Side-chain edits in a minibinder for archaeal PurS

The target is PurS, an archaeal subunit of phosphoribosylformylglycinamidine synthase, an enzyme of purine biosynthesis. The site comprises one face of a helix, a neighbouring strand and nearby loops. All structures and outcomes here come from computation rather than experiment.

Target sequence: MKAYTVEIVIENKPAARDPEGETIHRDLILKGGYVNVKAVRTGKYLRMTIEASSPWEAERLAFEMCNSLRIYNPVAHVYRIKVLE

Starting binder, 93 residues: SVIKRTLKKGNVTITLKFRRAPKTGEVYVSITINYKGVEFYKMGKLENGLSALDEAEEAAAVFIKDPEDRKALKKLVKEARKLIEEQIALEAQ

Folding the sequences together gives this model.
Amino acid sequence: MKAYTVEIVIENKPAARDPEGETIHRDLILKGGYVNVKAVRTGKYLRMTIEASSPWEAERLAFEMCNSLRIYNPVAHVYRIKVLE
Amino acid sequence: SVIKRTLKKGNVTITLKFRRAPKTGEVYVSITINYKGVEFYKMGKLENGLSALDEAEEAAAVFIKDPEDRKALKKLVKEARKLIEEQIALEAQ
């Protein structure tokens, strides 16, 4: 058993609007003169320490937690998992 | 064991990983579509792998605007579909 750092990023589905991202883009970045920034999307970042026998098992456990717990809203969100060794 | 397949055309890369859970024997597939550094990820049990691929493609297709890059996406997804179907058939034996 080894401790793995697992990163999970939760975002609004790509087709869905991201009102926080739109506000940051329009009201801060563009008003600040950074006109080359064409879009902003936001997300929630989770960093977990998971004890597992392998990086794959850490990733699989993270996947099962996301699907069985209400860490994200599957109707509105997508997520991605990355295991750091 | 891990079976990893990487498909690349132009600015689009699709990586498939087929991995077995050691305790249950269940096979999982993860799909990562990379376009110019932006990733569209989905994982599922192998039996749901085609649906997971469709969801990843849908997410990428919202983001990819260039007609040639969209063609590349469609071609690679077609190849990825065949690879997932092949794994499903192998596990059914």

The target's helix presents W56, E57, E59, R60, F63 and E64, its strand V78 to I81, and its loops P14, A15 and S53. The binder meets them with three strands, a loop and a helix. Each round edits the best design so far, called the parent, and is judged against it. Only an improved variant replaces the parent.

1. R to F at position 20 is predicted to leave the design a much weaker binder. In the parent, R20 on the second strand makes a backbone hydrogen bond to target W56, whereas the variant has no reliable placement on the target. Phenylalanine has the same backbone atoms, so this contact alone does not explain the loss.

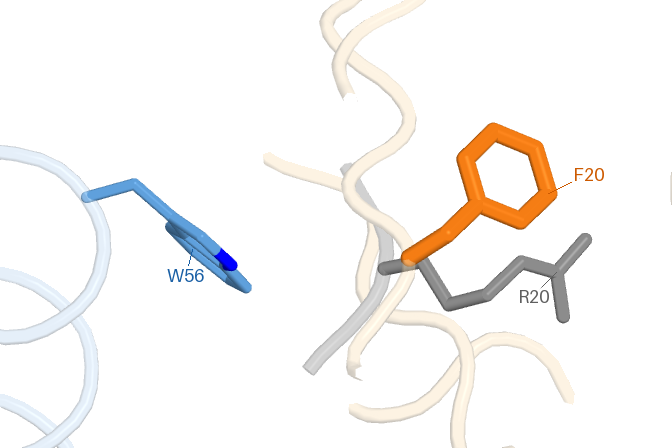
R to F at position 20 near target W56, with the old side chain gray, the new one orange and the target's residues blue. Only one of the repeated predictions is pictured each time, with dashes for its possible hydrogen bonds; some don't hold up in repeat predictions, and the text doesn't count them.

2. It would seem that P to S at position 22, with F to V at position 63, leaves predicted affinity higher. The loop proline rests against target E57, while serine hydrogen-bonds to it through both backbone and side chain, offering donors that proline lacks. Binder position 63, in the helix, makes no lasting target contact either way. Serine is the likelier cause, although neither edit is tested alone. Both pass into the parent.

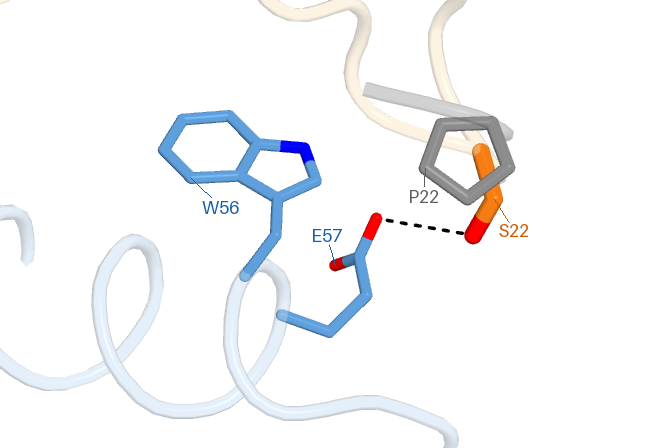
P to S at position 22, beside target W56 and E57.

3. Computed for Y to E at position 28 with M to I at position 43: much weaker binding. Binder Y28, on the third strand, lies against target W56, R60 and F63 and hydrogen-bonds to E64. Binder M43, on the fourth, touches target W56, E59 and F63. The variant cannot be placed with confidence, plausibly because both edits disturb the cover over the same aromatic patch.

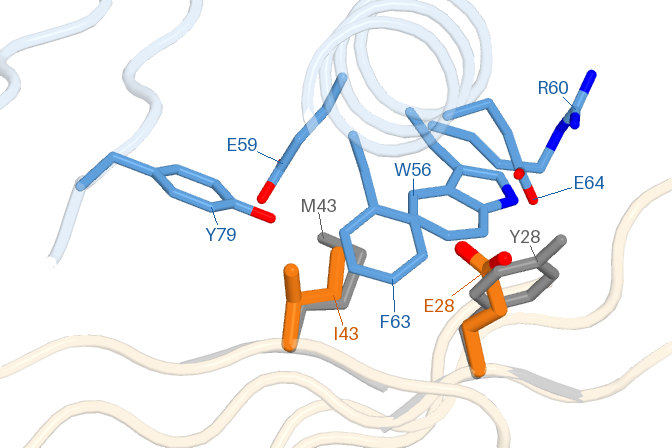
Y to E at position 28 and M to I at position 43, overlaid on the parent's pose near target W56, E59, R60, F63 and E64.

4. M to R at position 43 with A to E at position 59 is expected to leave the binder far weaker. No convincing complex emerges. Charges replace both the methionine against target W56 and F63 and the helix alanine against target P14. Burying either charge could be costly, but their effects cannot be separated.

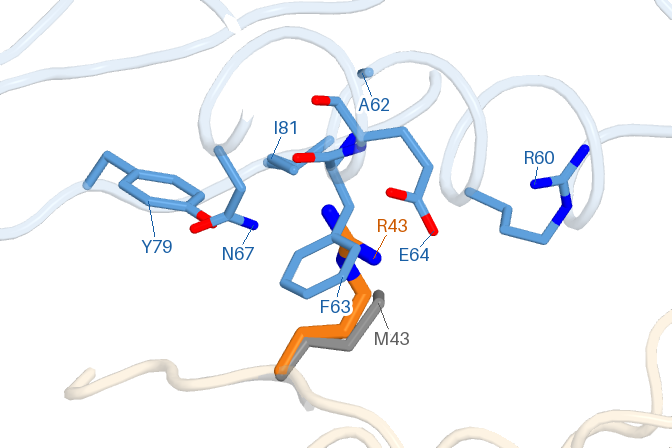
M to R at position 43, overlaid on the parent's pose near target R60, F63, Y79 and I81.

5. It would seem that M to I at position 43, with V to M at position 62, leaves modelled affinity much lower. In the parent's helix, V62 sits against target P14 and A15, and the variant has no dependable binding mode. A longer side chain might crowd that loop, but the loss of binder M43 could be enough.

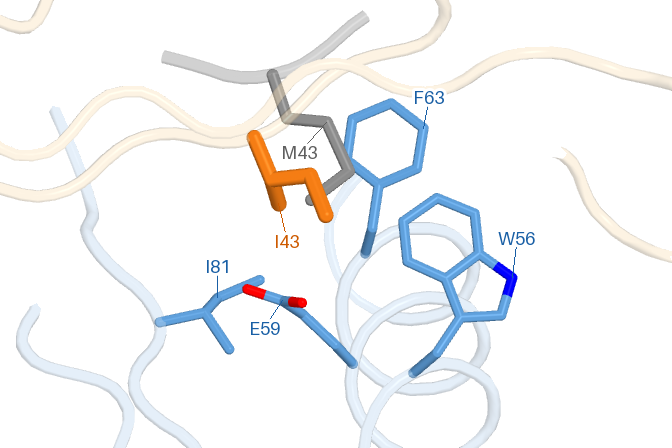
M to I at position 43, with target W56, E59, F63 and I81.

6. Computed for Y to M at position 28: far weaker binding to the target. The binder's position becomes uncertain. Methionine is hydrophobic, but it offers neither a flat ring for target W56, R60 and F63 nor a hydroxyl for E64, which suggests that nonpolar character alone is insufficient here.

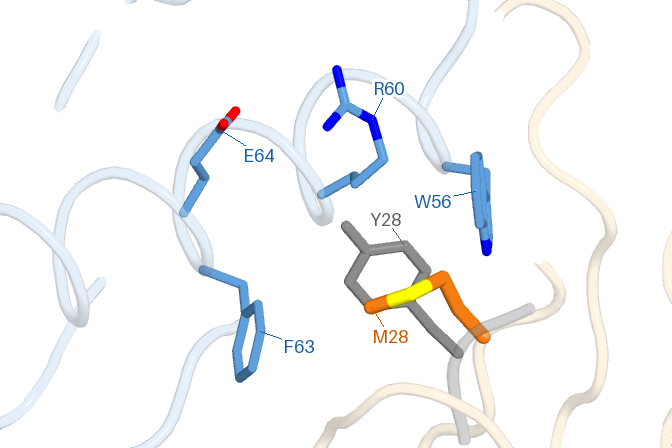
Y to M at position 28, among target W56, R60, F63 and E64.

7. R to F at position 19 leaves the design a weaker binder in the prediction. On the second strand, R19 leans on target W56 and forms a salt bridge with E59. Phenylalanine touches target W56 and R60, while binder K17 takes over the bridge and binder V2 reaches W56. However, binder R20, Y28 and M43 all lose their contacts with W56. The new ring appears to engage the tryptophan at its neighbours' expense.

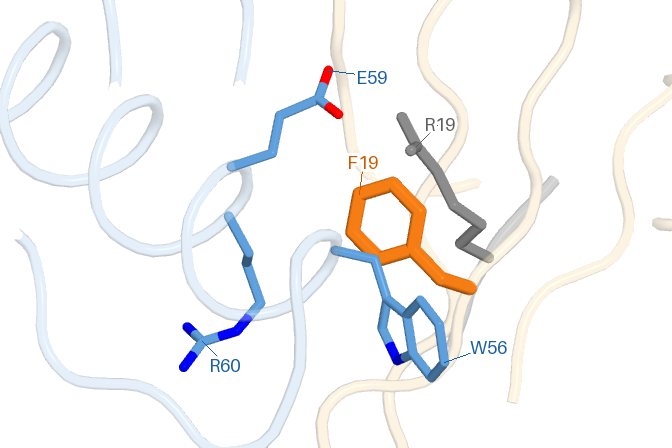
R to F at position 19, with target W56, E59 and R60.

8. It would seem that R to W at position 19, with Y to E at position 41, leaves predicted affinity far lower. Binder Y41, on the fourth strand, hydrogen-bonds to target E59 and lies along Y79, R80 and I81. The edits remove two partners of E59 and put a like charge nearby, which may be why no trustworthy complex results.

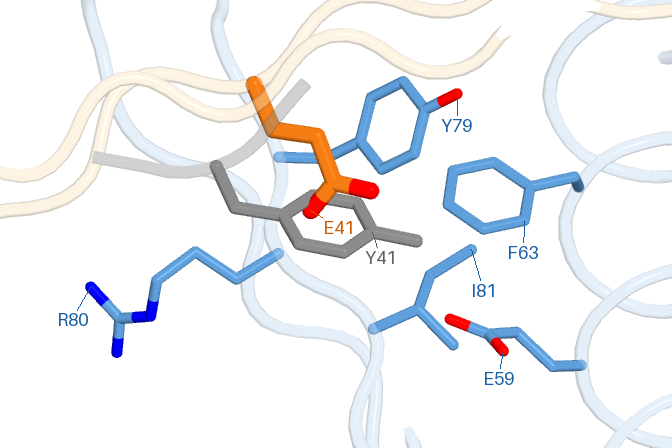
Y to E at position 41, near target E59, Y79, R80 and I81.

9. Computed for R to Y at position 19: weaker binding. Tyrosine gives up the salt bridge and lies against target W56 and R60. Binder V2 and K17 compensate as in round 7, and M43 gains contact with target R60, but binder R20, Y28 and M43 again lose hold of W56. The repetition suggests that a ring here disrupts the fit around the tryptophan.

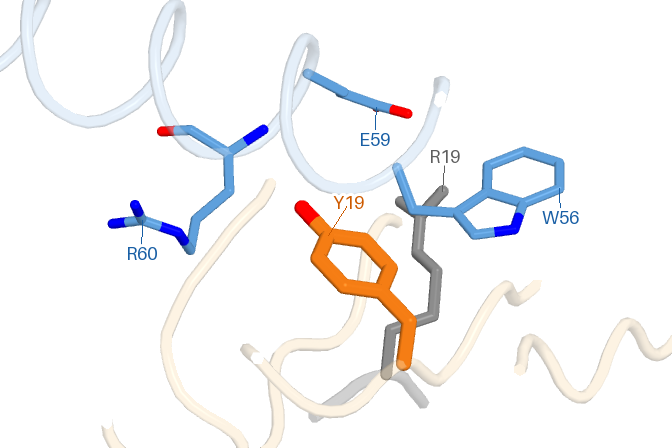
R to Y at position 19, with target W56, E59 and R60.

10. A to R at position 21 with M to I at position 43 is predicted to leave the binder much weaker. The parent's A21, on the second strand, tucks against target R60, and the variant has no clear placement. Two arginines could repel, but the simultaneous edit beside target W56 and F63 obscures any such effect.

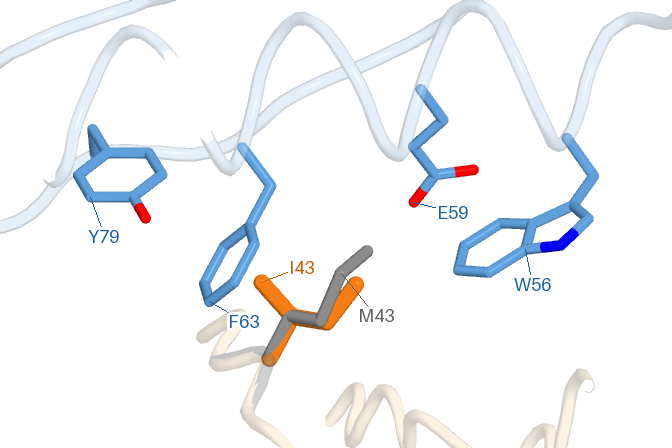
M to I at position 43, overlaid on the parent's pose near target W56, E59, F63 and Y79.

11. It would seem that M to I at position 43 alone leaves computed affinity much lower. Again no reliable complex forms. Flexible methionine reaches target W56, E59 and F63, as the shorter, β-branched isoleucine presumably cannot. This edit could account for rounds 3, 5 and 10, which therefore say little about its companions.

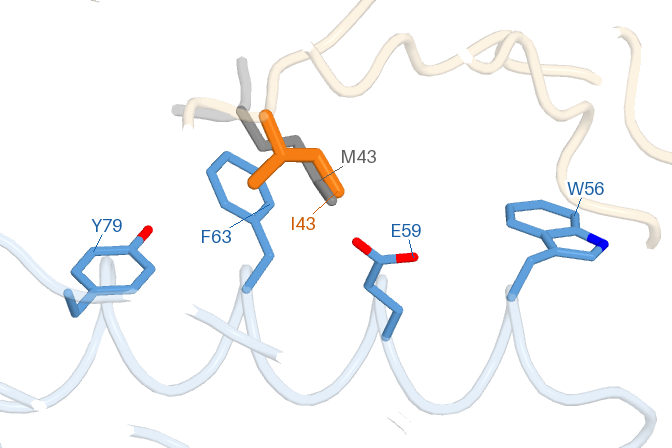
M to I at position 43, with target W56, E59, F63 and Y79.

12. Computed for Y to F at position 41: much weaker binding. The ring that lay along target Y79, R80 and I81 is retained, yet the binder can no longer be positioned with confidence. Only the hydroxyl is missing, which points to its hydrogen bond with target E59 as an important anchor.

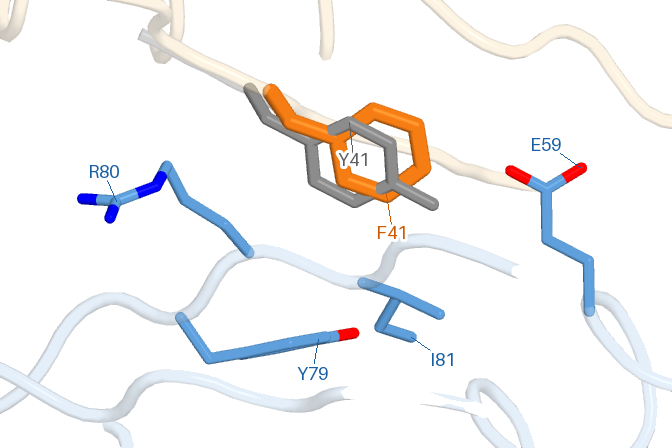
Y to F at position 41, with target E59, Y79, R80 and I81.

13. A to N at position 59 is predicted to leave the design a stronger binder. Both residues rest against target P14 from the binder's helix, and no new hydrogen bond to the target appears, so the contacts do not explain the gain. N59 joins the parent.

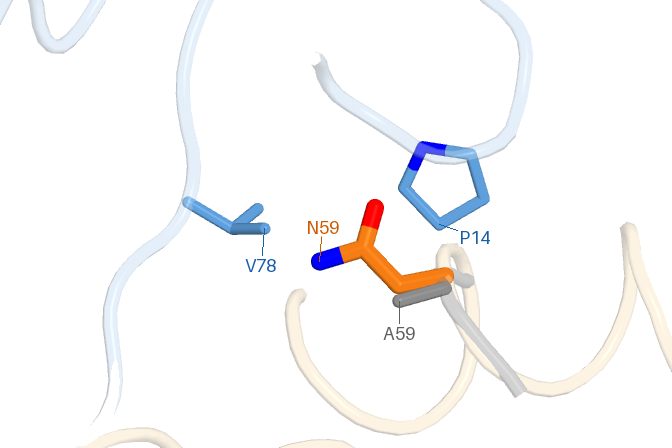
A to N at position 59, near target P14 and V78.

14. It would seem that A to D at position 21, with A to S at position 61, leaves predicted affinity far lower. Aspartate touches target W56 and R60 and forms a salt bridge with the latter, while helix position 61 has no steady contact before or after. Meanwhile, the hydrogen bonds from binder R20 to target W56 and from binder S22 to target E57 disappear. The bridge probably fails to repay that loss, although S61 may share the blame.

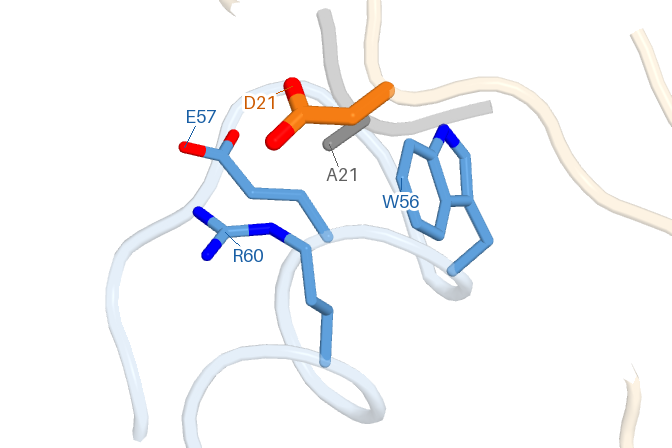
A to D at position 21, with target W56, E57 and R60.

15. Computed for V to E at position 38: weaker binding to the target. Neither residue keeps contact with PurS, so the interface offers no explanation. Valine favors β structure, and its removal may unsettle the binder's fourth strand, where it sits.

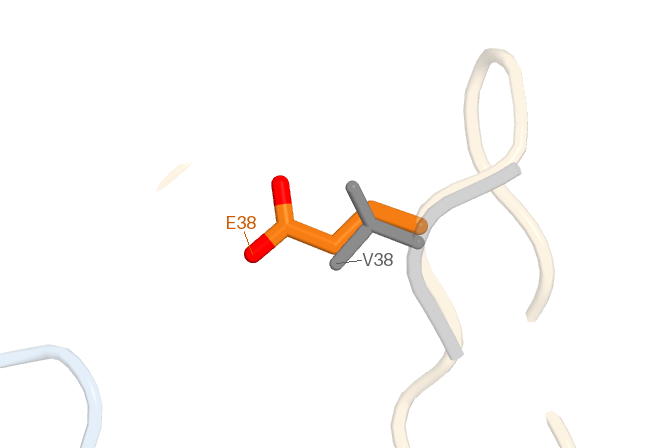
V to E at position 38, with no target residue close enough to draw.

16. S to Q at position 22 with G to L at position 44 is expected to leave the binder far weaker. Glutamine keeps the backbone bond to target E57 but moves its side-chain bond to S53. Position 44, on the fourth strand, only grazes target F63 either way. Binder M43 gains a backbone hydrogen bond to target Y79, and binder E55 a salt bridge to target K13. The lost E57 bond or strain from leucine may outweigh these gains, but the contacts leave this unresolved.

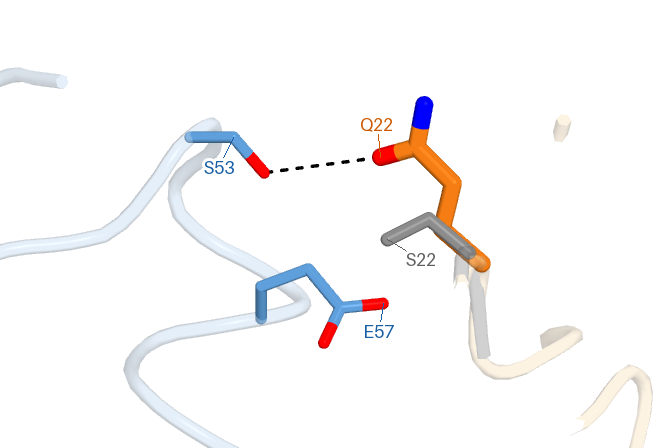
S to Q at position 22, with target S53 and E57.

17. It would seem that Y to V at position 28 leaves modelled affinity much lower. No credible bound arrangement is found. Valine suits a strand, but it cannot hydrogen-bond to target E64 and is probably too short to span W56, R60 and F63. Like glutamate and methionine, it lacks tyrosine's combination of ring and hydroxyl.

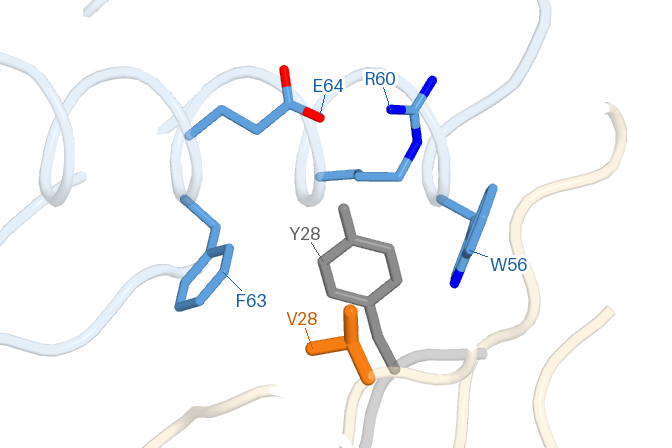
Y to V at position 28, among target W56, R60, F63 and E64.

18. Computed for R to G at position 19: tighter binding. Glycine only brushes target W56, but binder V2 and K17 now settle against it, and K17 forms the salt bridge with target E59. Unlike in rounds 7 and 9, binder R20, Y28 and M43 keep their W56 contacts. Removing the side chain apparently admits new partners without displacing the old ones, and the edit is kept.

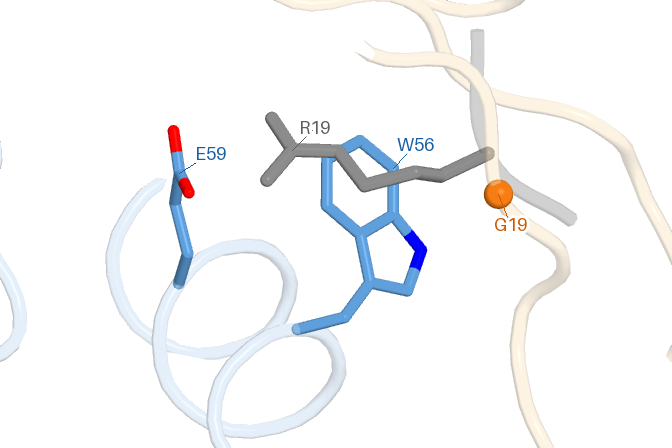
R to G at position 19, with target W56 and E59.

The best design is the variant from round 18: SVIKRTLKKGNVTITLKFGRASKTGEVYVSITINYKGVEFYKMGKLENGLSALDEAEENAAVVIKDPEDRKALKKLVKEARKLIEEQIALEAQ

It carries G19, S22, N59 and V63, has a confidently modelled interface, and is predicted to bind far better than the start.

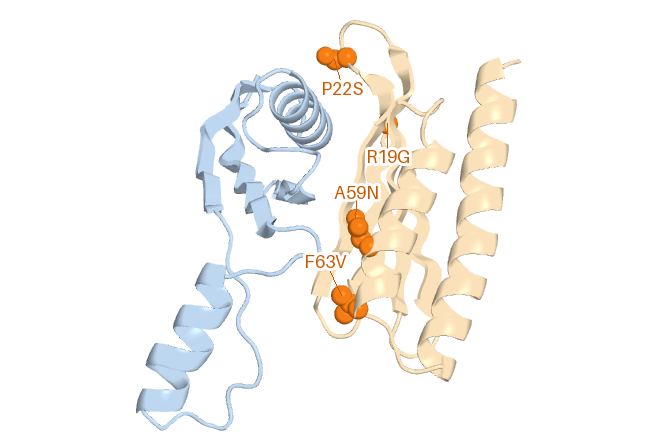
The final complex, with the target pale blue, the binder pale orange and side chains that differ from the start as orange spheres.

Against this target, the predictions favor a binder that surrounds W56, covers F63 and supplies polar partners to the nearby glutamates. On the binder, this calls for tyrosines at positions 28 and 41, hydrogen-bonded to target E64 and E59 respectively, and a flexible methionine at 43. Binder K17 and S30 each engage both target W56 and E59, with V2 also against W56, and glycine at 19 appears to leave room for this arrangement. Binder R20, a small A21 and a hydrogen-bonding S22 hold target W56, R60 and E57, while binder F40, N59 and V62 cover the target's P14 loop.

The predictions disfavor aromatic rings at binder position 19, β-branching at 43, replacement of either tyrosine, phenylalanine at 20 and glutamate at 38. They also caution against gaining a salt bridge at the cost of the hydrogen bonds to target W56 and E57.